The target is an HPt domain-containing protein from Clostridia.

Target sequence: MDLNTILELKGAGVDIEGALRRFSGNSVLYEKFLKKFLTDSTFSQITKAFEGENREDALMATHTLKGVTANLGMDRLFNISSFMVDHIRADRFDEAAGAYPELEKAYKEICRILAND

Starting minibinder sequence: MTEPEFRRRFLASELDADPGATEAQKREMLALFSRAVNDVDEEAYREVVRIVRRLELDSSVEAFIRLSYELARDEAQ

A model of the two together, with the target as the first chain:
């Protein structure tokens, strides 16, 4: 992964140093997981769940994204998806749905950076 | 260290941080995970995910298992 991509990911809120500590410096595996994120269907599942106002699907999909982003150090996506999980569990679905535009913006930025590597 | 061995150790560390599993359950999940990744064993993958969900372990645990299996599957093609 080149230096420009690293700097762009950091600017998008990715804690690369923290993620590499979790990966014990295995940058090759970390990069493979970042590329896998590009083809991961979890975000499309979130989109469908909120479009369909399906609470259970939204909870499952946001909880999944929270777990994926925790592994990868994608702190902004983690924080937004964690907020959404907490609000869905608290029976505040509309509050969670209100965060979707921010989640989508953060997701598309990460994907743009990763696709350009 | 081999990439499969690294993935196993990573999962072991994640399981140790999660209070939701007994030592016997951790060993079972690690054995299934190793088969899932090393042999691209879909039945072992499905079983370890089933256990993780039954125990309601943290979402990061299931996510790591899924990404590791899918990556191993993709590389085997």
């Amino acid at each position: 992964m080149d230096l420009n991509t690293i700097l762009e990911l950091k600017g998008a809120g990715v804690d690369i140093e923290g993620a590499l500590r979790r990966f014990s410096g295995n940058s090759v595996l970390y990069e493979k997981f970042l590329k896998k994120f590009l083809t991961d269907s979890t975000f499309s599942q979130i989109t469908k769940a909120f479009e369909g106002e399906n609470r259970e699907d939204a909870l499952m999909a946001t909880h999944t994204l929270k777990g994926v982003t925790a592994n990868l150090g994608m702190d902004r996506l983690f924080n937004i998806s964690s907020f959404m999980v907490d609000h869905i569990r608290a029976d505040r679905f509309d509050e969670a749905a209100g965060a979707y535009p921010e989640l989508e913006k953060a997701y598309k930025e990460i994907c743009r950076i990763l696709a350009n590597d | 260290m081999t990439e499969p061995e690294f993935r196993r150790r990573f999962l072991a560390s994640e399981l140790d941080a999660d209070p939701g599993a007994t030592e016997a359950q951790k060993r079972e999940m690690l054995a299934l995970f190793s088969r899932a990744v090393n042999d691209v064993d879909e039945e072992a993958y499905r079983e370890v995910v089933r256990i993780v969900r039954r125990l309601e372990l943290d979402s990061s645990v299931e996510a790591f298992i899924r990404l590791s299996y899918e990556l191993a599957r993709d590389e085997a093609q």

All structures and outcomes here are computed, so experiments might show something different.

Problem 1. Does the binder substitution D74Y weaken or strengthen predicted binding?

Solution. It weakens it greatly. Asp74, on binder helix 4, forms a salt bridge with target Lys36, which neutral tyrosine cannot do. The variant cannot be placed reliably, so this explanation is tentative. The starting design remains the parent sequence, the best so far, on which each trial builds.

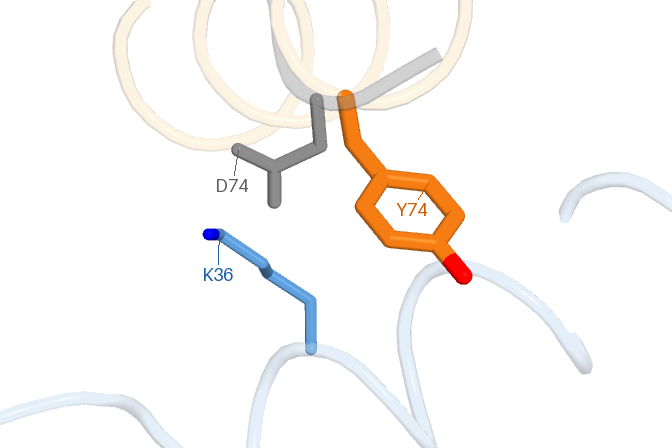
D74Y laid onto the earlier pose near target Lys36, with the old side chain gray, the new one orange and the target blue. Throughout, dashed lines are the polar contacts of just the one model drawn; the text counts only contacts that most of the models share.

Problem 2. Does predicted binding survive S59M intact?

Solution. No, it weakens. Ser59, on binder helix 4, touches target His63 and hydrogen-bonds to the Gly67 backbone. Methionine touches both, plus target Thr64, but apparently cannot make up for the lost hydrogen bond.

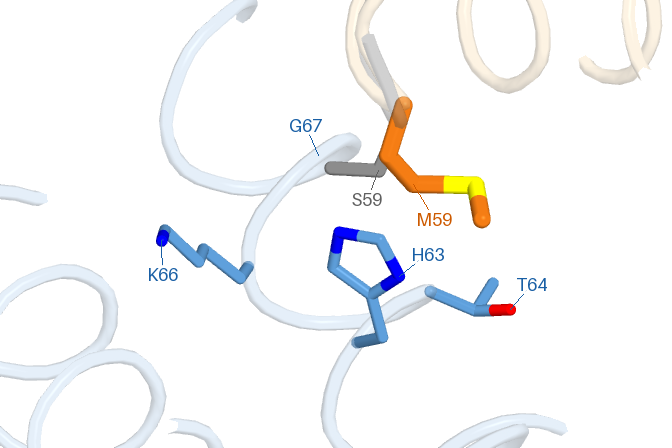
S59M beside target His63, Thr64, Lys66 and Gly67.

Problem 3. With L71V and D74N swapped in, is the binder expected to hold on any differently?

Solution. Yes, its hold loosens. On binder helix 4, Val71 keeps leucine's contacts with target Lys32 and Phe33, while Asn74 loses the bridge to target Lys36. The missing charge is a plausible cause, though this trial cannot separate the substitutions.

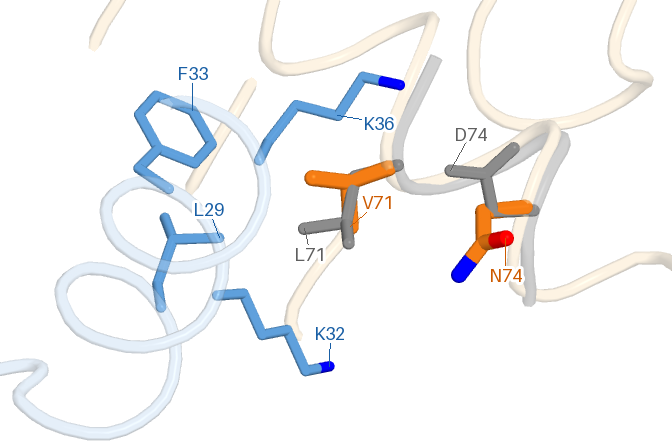
L71V and D74N near target Lys32, Phe33 and Lys36.

Problem 4. Would F10E with S59Y make predicted binding worse or better?

Solution. Far worse. Phe10, on binder helix 1, lies against target Arg22 and Phe23, whereas glutamate only grazes Arg22. Binder Tyr59 still touches target His63 but loses serine's hydrogen bond. Either loss could matter, and a new hydrogen bond from binder Arg9 to target Ser24 does not compensate.

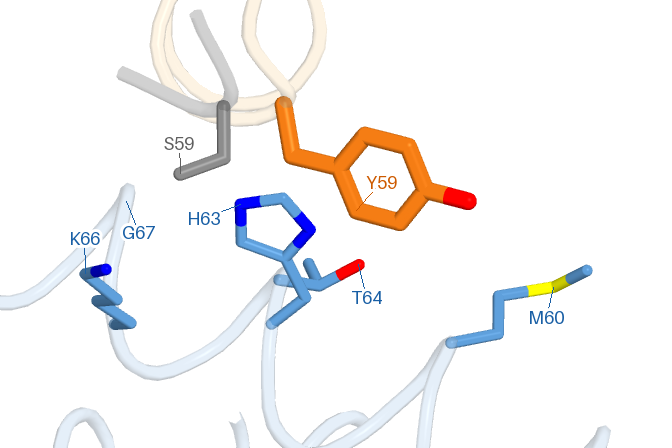
S59Y beside target His63, Thr64, Lys66 and Gly67.

Problem 5. I need predicted binding at least as good as the parent sequence's. Does L71I clear that bar?

Solution. Yes, and surpasses it. Isoleucine retains the contacts with target Lys32 and Phe33 and adds Lys36, while binder Ser60 gains contact with target Gly67. Isoleucine's shape probably fits better between the aromatic ring and the lysines' hydrocarbon stems. L71I joins the parent sequence.

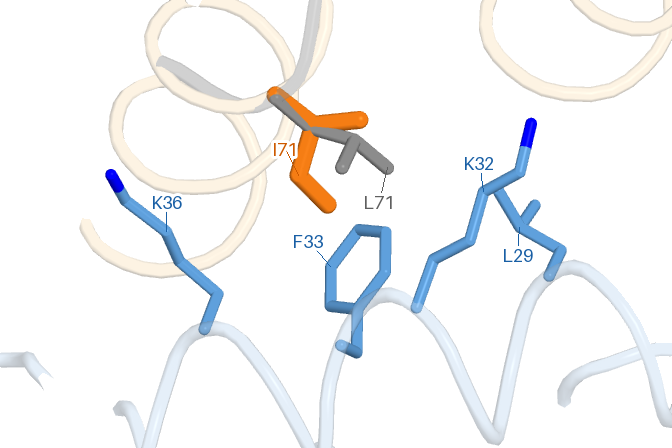
L71I among target Leu29, Lys32, Phe33 and Lys36.

Problem 6. Is E3M predicted to weaken or strengthen binding?

Solution. Neither; it is roughly steady. Glu3, on binder helix 1, touches target Leu29 and pairs with Lys32. Methionine gives up that salt bridge and lies against target Val28 and Leu29, seemingly an even trade. The parent sequence keeps Glu3.

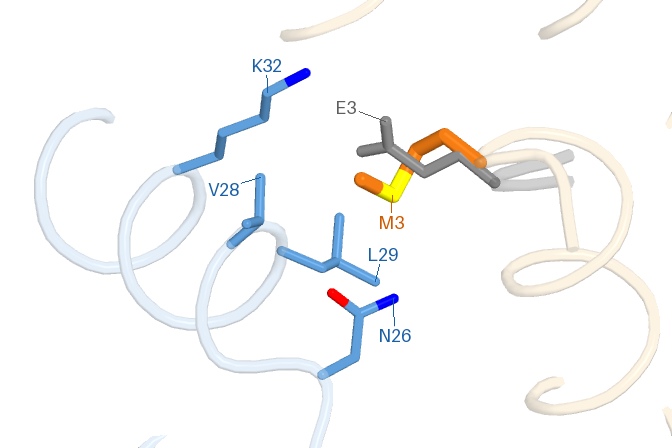
E3M near target Val28, Leu29 and Lys32.

Problem 7. Does modelled binding survive S59L intact?

Solution. No, it weakens sharply. In the parent sequence, Ser59 hydrogen-bonds to the backbone of target His63 and Gly67. Leucine meets target His63 and Lys66 but, like methionine and tyrosine, fails to supply the backbone bonding this site appears to favor.

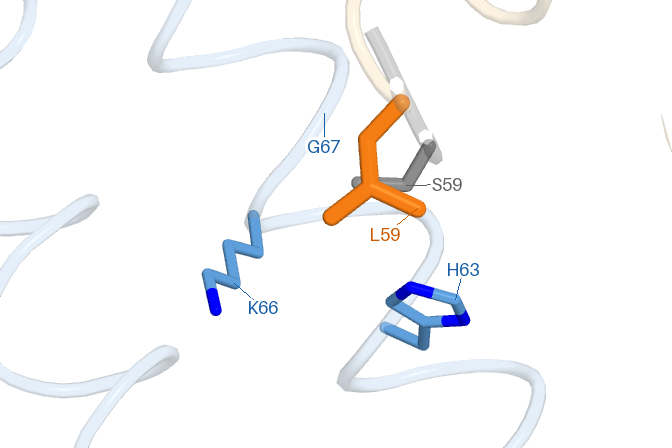
S59L beside target His63, Lys66 and Gly67.

Problem 8. If we swap in D74E, does the predicted hold change?

Solution. Not really; it is about the same. Glutamate preserves the salt bridge with target Lys36 and also rests against it, suggesting that charge matters more than length here. The parent sequence keeps Asp74.

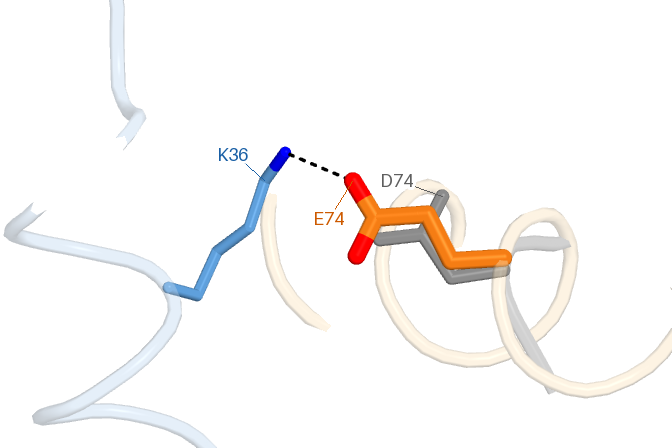
D74E beside target Lys36.

Problem 9. Would F6W with R66Q make modelled binding worse or better?

Solution. Much worse. On binder helix 1, Trp6 keeps target Phe23 and Leu29 but trades Ser24 for Asn26. On binder helix 4, Gln66 loses arginine's salt bridge to target Asp40 and hydrogen bond to Thr42. Binder Glu70 also loses its bridge to target Lys36. Either substitution could be responsible.

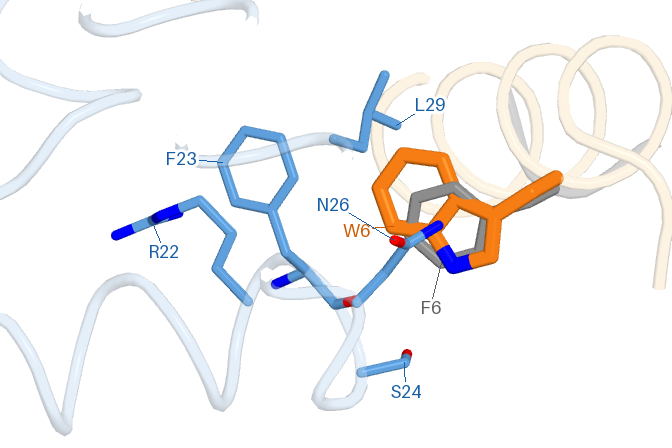
F6W near target Phe23, Ser24, Asn26 and Leu29.

Problem 10. Is E70N expected to bind at least as well as the parent sequence?

Solution. No, it falls far short. Glu70, on binder helix 4, forms a salt bridge with target Lys36 while sitting near the like-charged Asp40. Asparagine still touches Lys36 but has no charge, so the bridge seems to outweigh any repulsion.

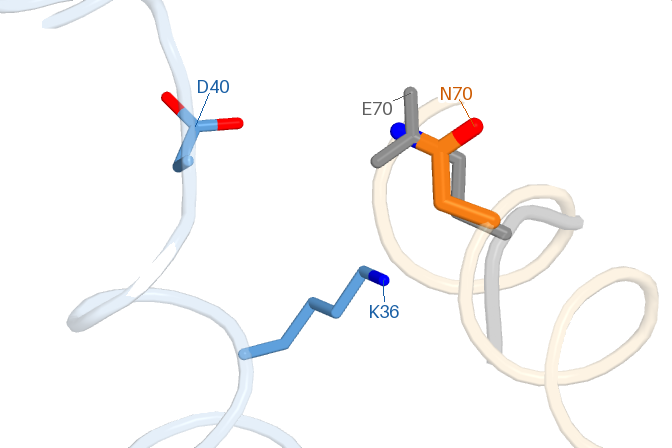
E70N near target Lys36 and Asp40.

Problem 11. Do F64V and D74G together weaken or strengthen predicted binding?

Solution. They weaken it greatly. Phe64, on binder helix 4, rests against target Phe33, and binder Asp74 pairs with target Lys36. Removing both ring and charge plausibly undermines these contacts, but the variant's placement is too uncertain to tell.

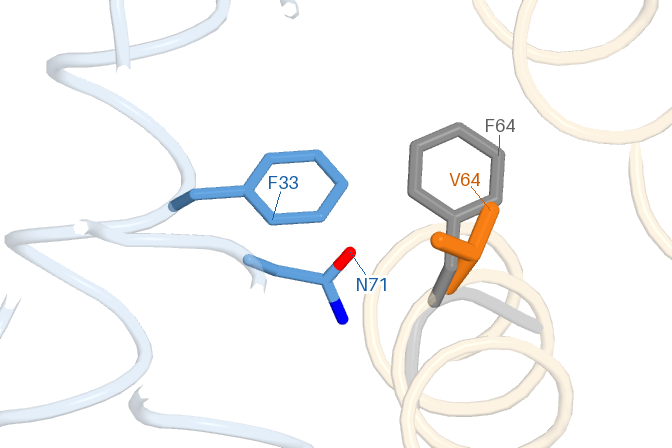
F64V laid onto the earlier pose near target Phe33 and Asn71.

Problem 12. Does predicted binding survive F64V alone?

Solution. No, it weakens sharply. Valine only brushes target Phe33 and Asn71. With binder Asp74 retained, this trial isolates position 64, which apparently needs the reach of the larger ring.

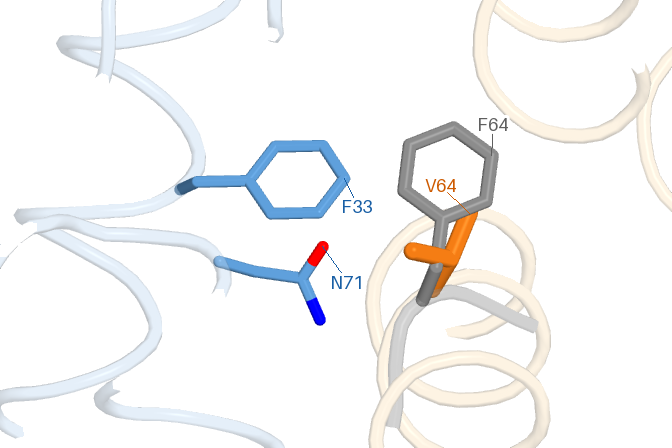
F64V beside target Phe33 and Asn71.

Problem 13. With R7L and E47A swapped in, is the binder expected to hold on any differently?

Solution. Yes, it holds on far better. Arg7, on binder helix 1, touches target Leu29 but puts a positive charge near Lys32. Leucine removes that repulsion, keeps Leu29 and adds target Phe33. Position 47, on binder helix 3, makes no lasting target contact before or after, but neither substitution is tested alone, so the gain belongs to the pair. Both join the parent sequence.

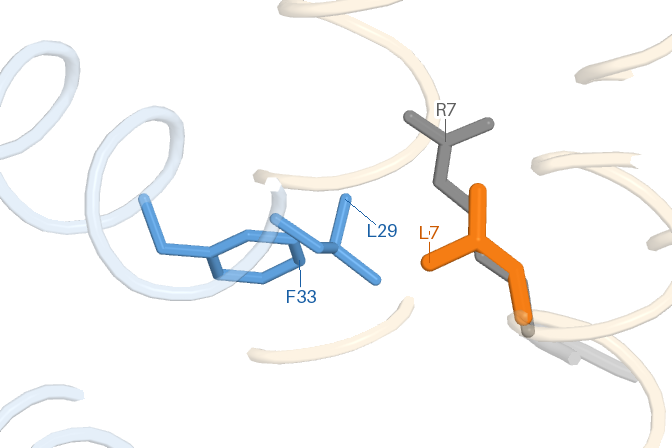
R7L beside target Leu29 and Phe33.

Problem 14. Would L7V make predicted binding worse or better?

Solution. Far worse. Valine loses target Leu29 and scarcely reaches Phe33, while binder Phe10 loses target Arg22 and Phe23. Valine is hydrophobic too, but probably too short.

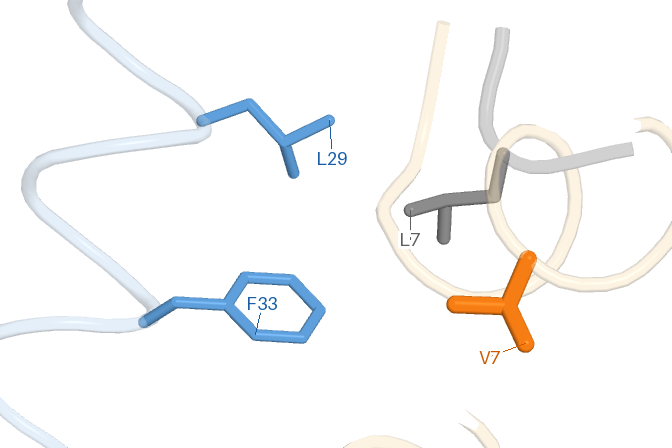
L7V beside target Leu29 and Phe33.

Problem 15. Does S68M at least match the parent sequence in predicted binding?

Solution. No, it falls far short. Ser68, on binder helix 4, only grazes target Phe33. Methionine makes fuller contact, but binder Leu7 loses that ring, and binder Glu3 no longer rests against target Leu29 and Lys32. The added bulk may crowd out its neighbors.

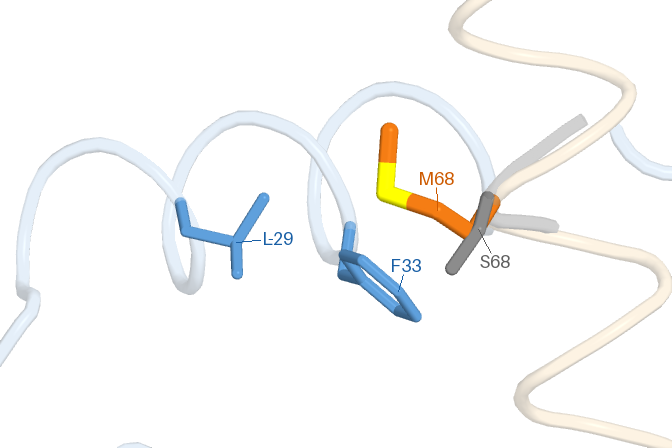
S68M near target Leu29 and Phe33.

Problem 16. Does E70W weaken or strengthen modelled binding?

Solution. It weakens it greatly. Tryptophan lies against target Lys36 and Asp40 but forms no salt bridge, and binder Ser59 loses its hydrogen bond to target His63. As with asparagine, the missing negative charge is a likely cause.

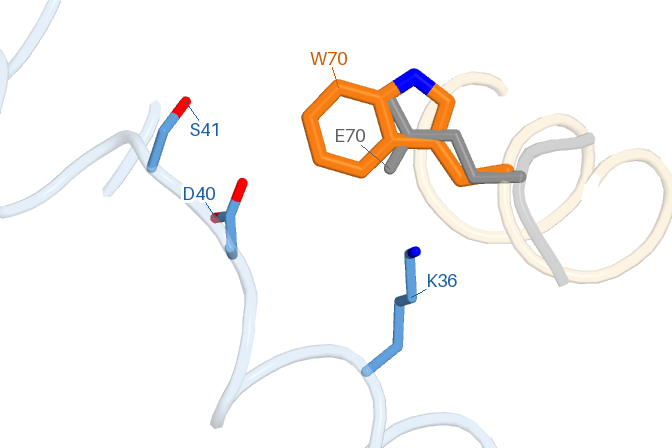
E70W near target Lys36, Asp40 and Ser41.

Problem 17. Does predicted binding survive S68W and I71V intact?

Solution. No, it weakens severely. Tryptophan may crowd target Phe33, while valine shortens a side chain that touches target Lys32, Phe33 and Lys36. No reliable placement emerges, so both explanations remain conjecture.

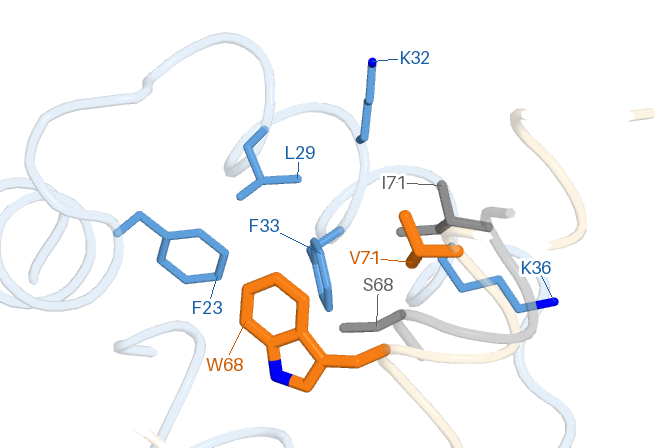
S68W and I71V near target Leu29, Lys32, Phe33 and Lys36.

Problem 18. If we swap in L7F, does the predicted hold change?

Solution. Yes, it loosens. Phenylalanine touches target Leu29 and Phe33 just as leucine does, so the contacts do not explain the decline.

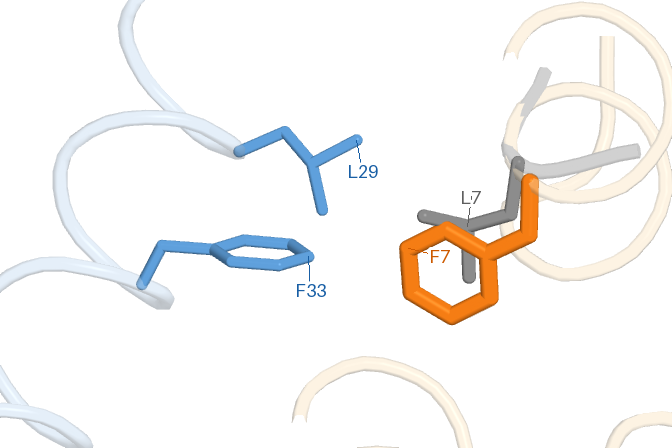
L7F beside target Leu29 and Phe33.

Problem 19. Would F6V make predicted binding worse or better?

Solution. Better. Valine keeps the contacts with target Phe23, Ser24, Asn26 and Leu29. Binder Phe10 gains target Asn71, and binder Phe64 gains target Phe23 and Asn71, perhaps because the smaller side chain lets those rings settle closer. F6V joins the parent sequence.

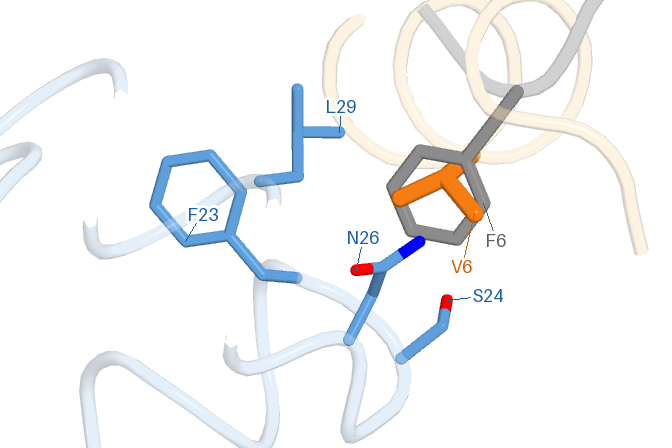
F6V among target Phe23, Ser24, Asn26 and Leu29.

The best design carries F6V, R7L, E47A and L71I, and is predicted to bind far better than the start.

Final sequence: MTEPEVLRRFLASELDADPGATEAQKREMLALFSRAVNDVDEEAYRAVVRIVRRLELDSSVEAFIRLSYEIARDEAQ

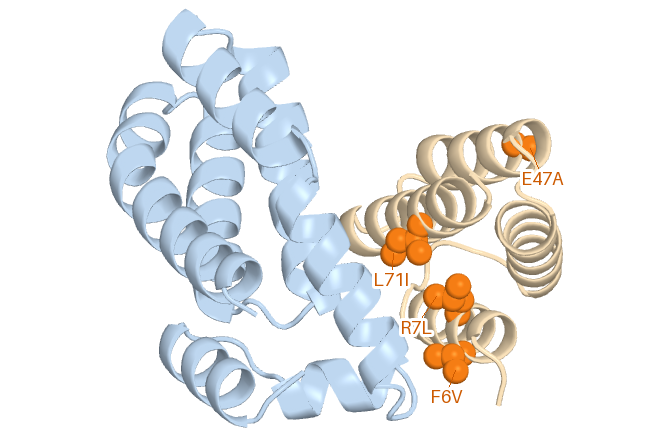
The final complex, with the target pale blue, the binder pale orange and side chains that differ from the start as orange spheres.

The predictions favor a binder whose helices 1 and 4 cover target Phe23, Leu29 and Phe33 with closely fitted hydrophobic side chains: Val6, Leu7, Phe10, Phe64, Leu67 and Ile71. Around this core, they favor serine at binder position 59 for backbone hydrogen bonds, and acidic residues at 70 and 74 to pair with target Lys36. Binder Arg66 pairs with target Asp40, although, like binder Phe10, it is never changed alone. The predictions disfavor bulk at binder positions 59 and 68, shortening 7 or 64 to valine, an aromatic ring at 7, neutral residues at 70 or 74, and probably a positive charge near target Lys32.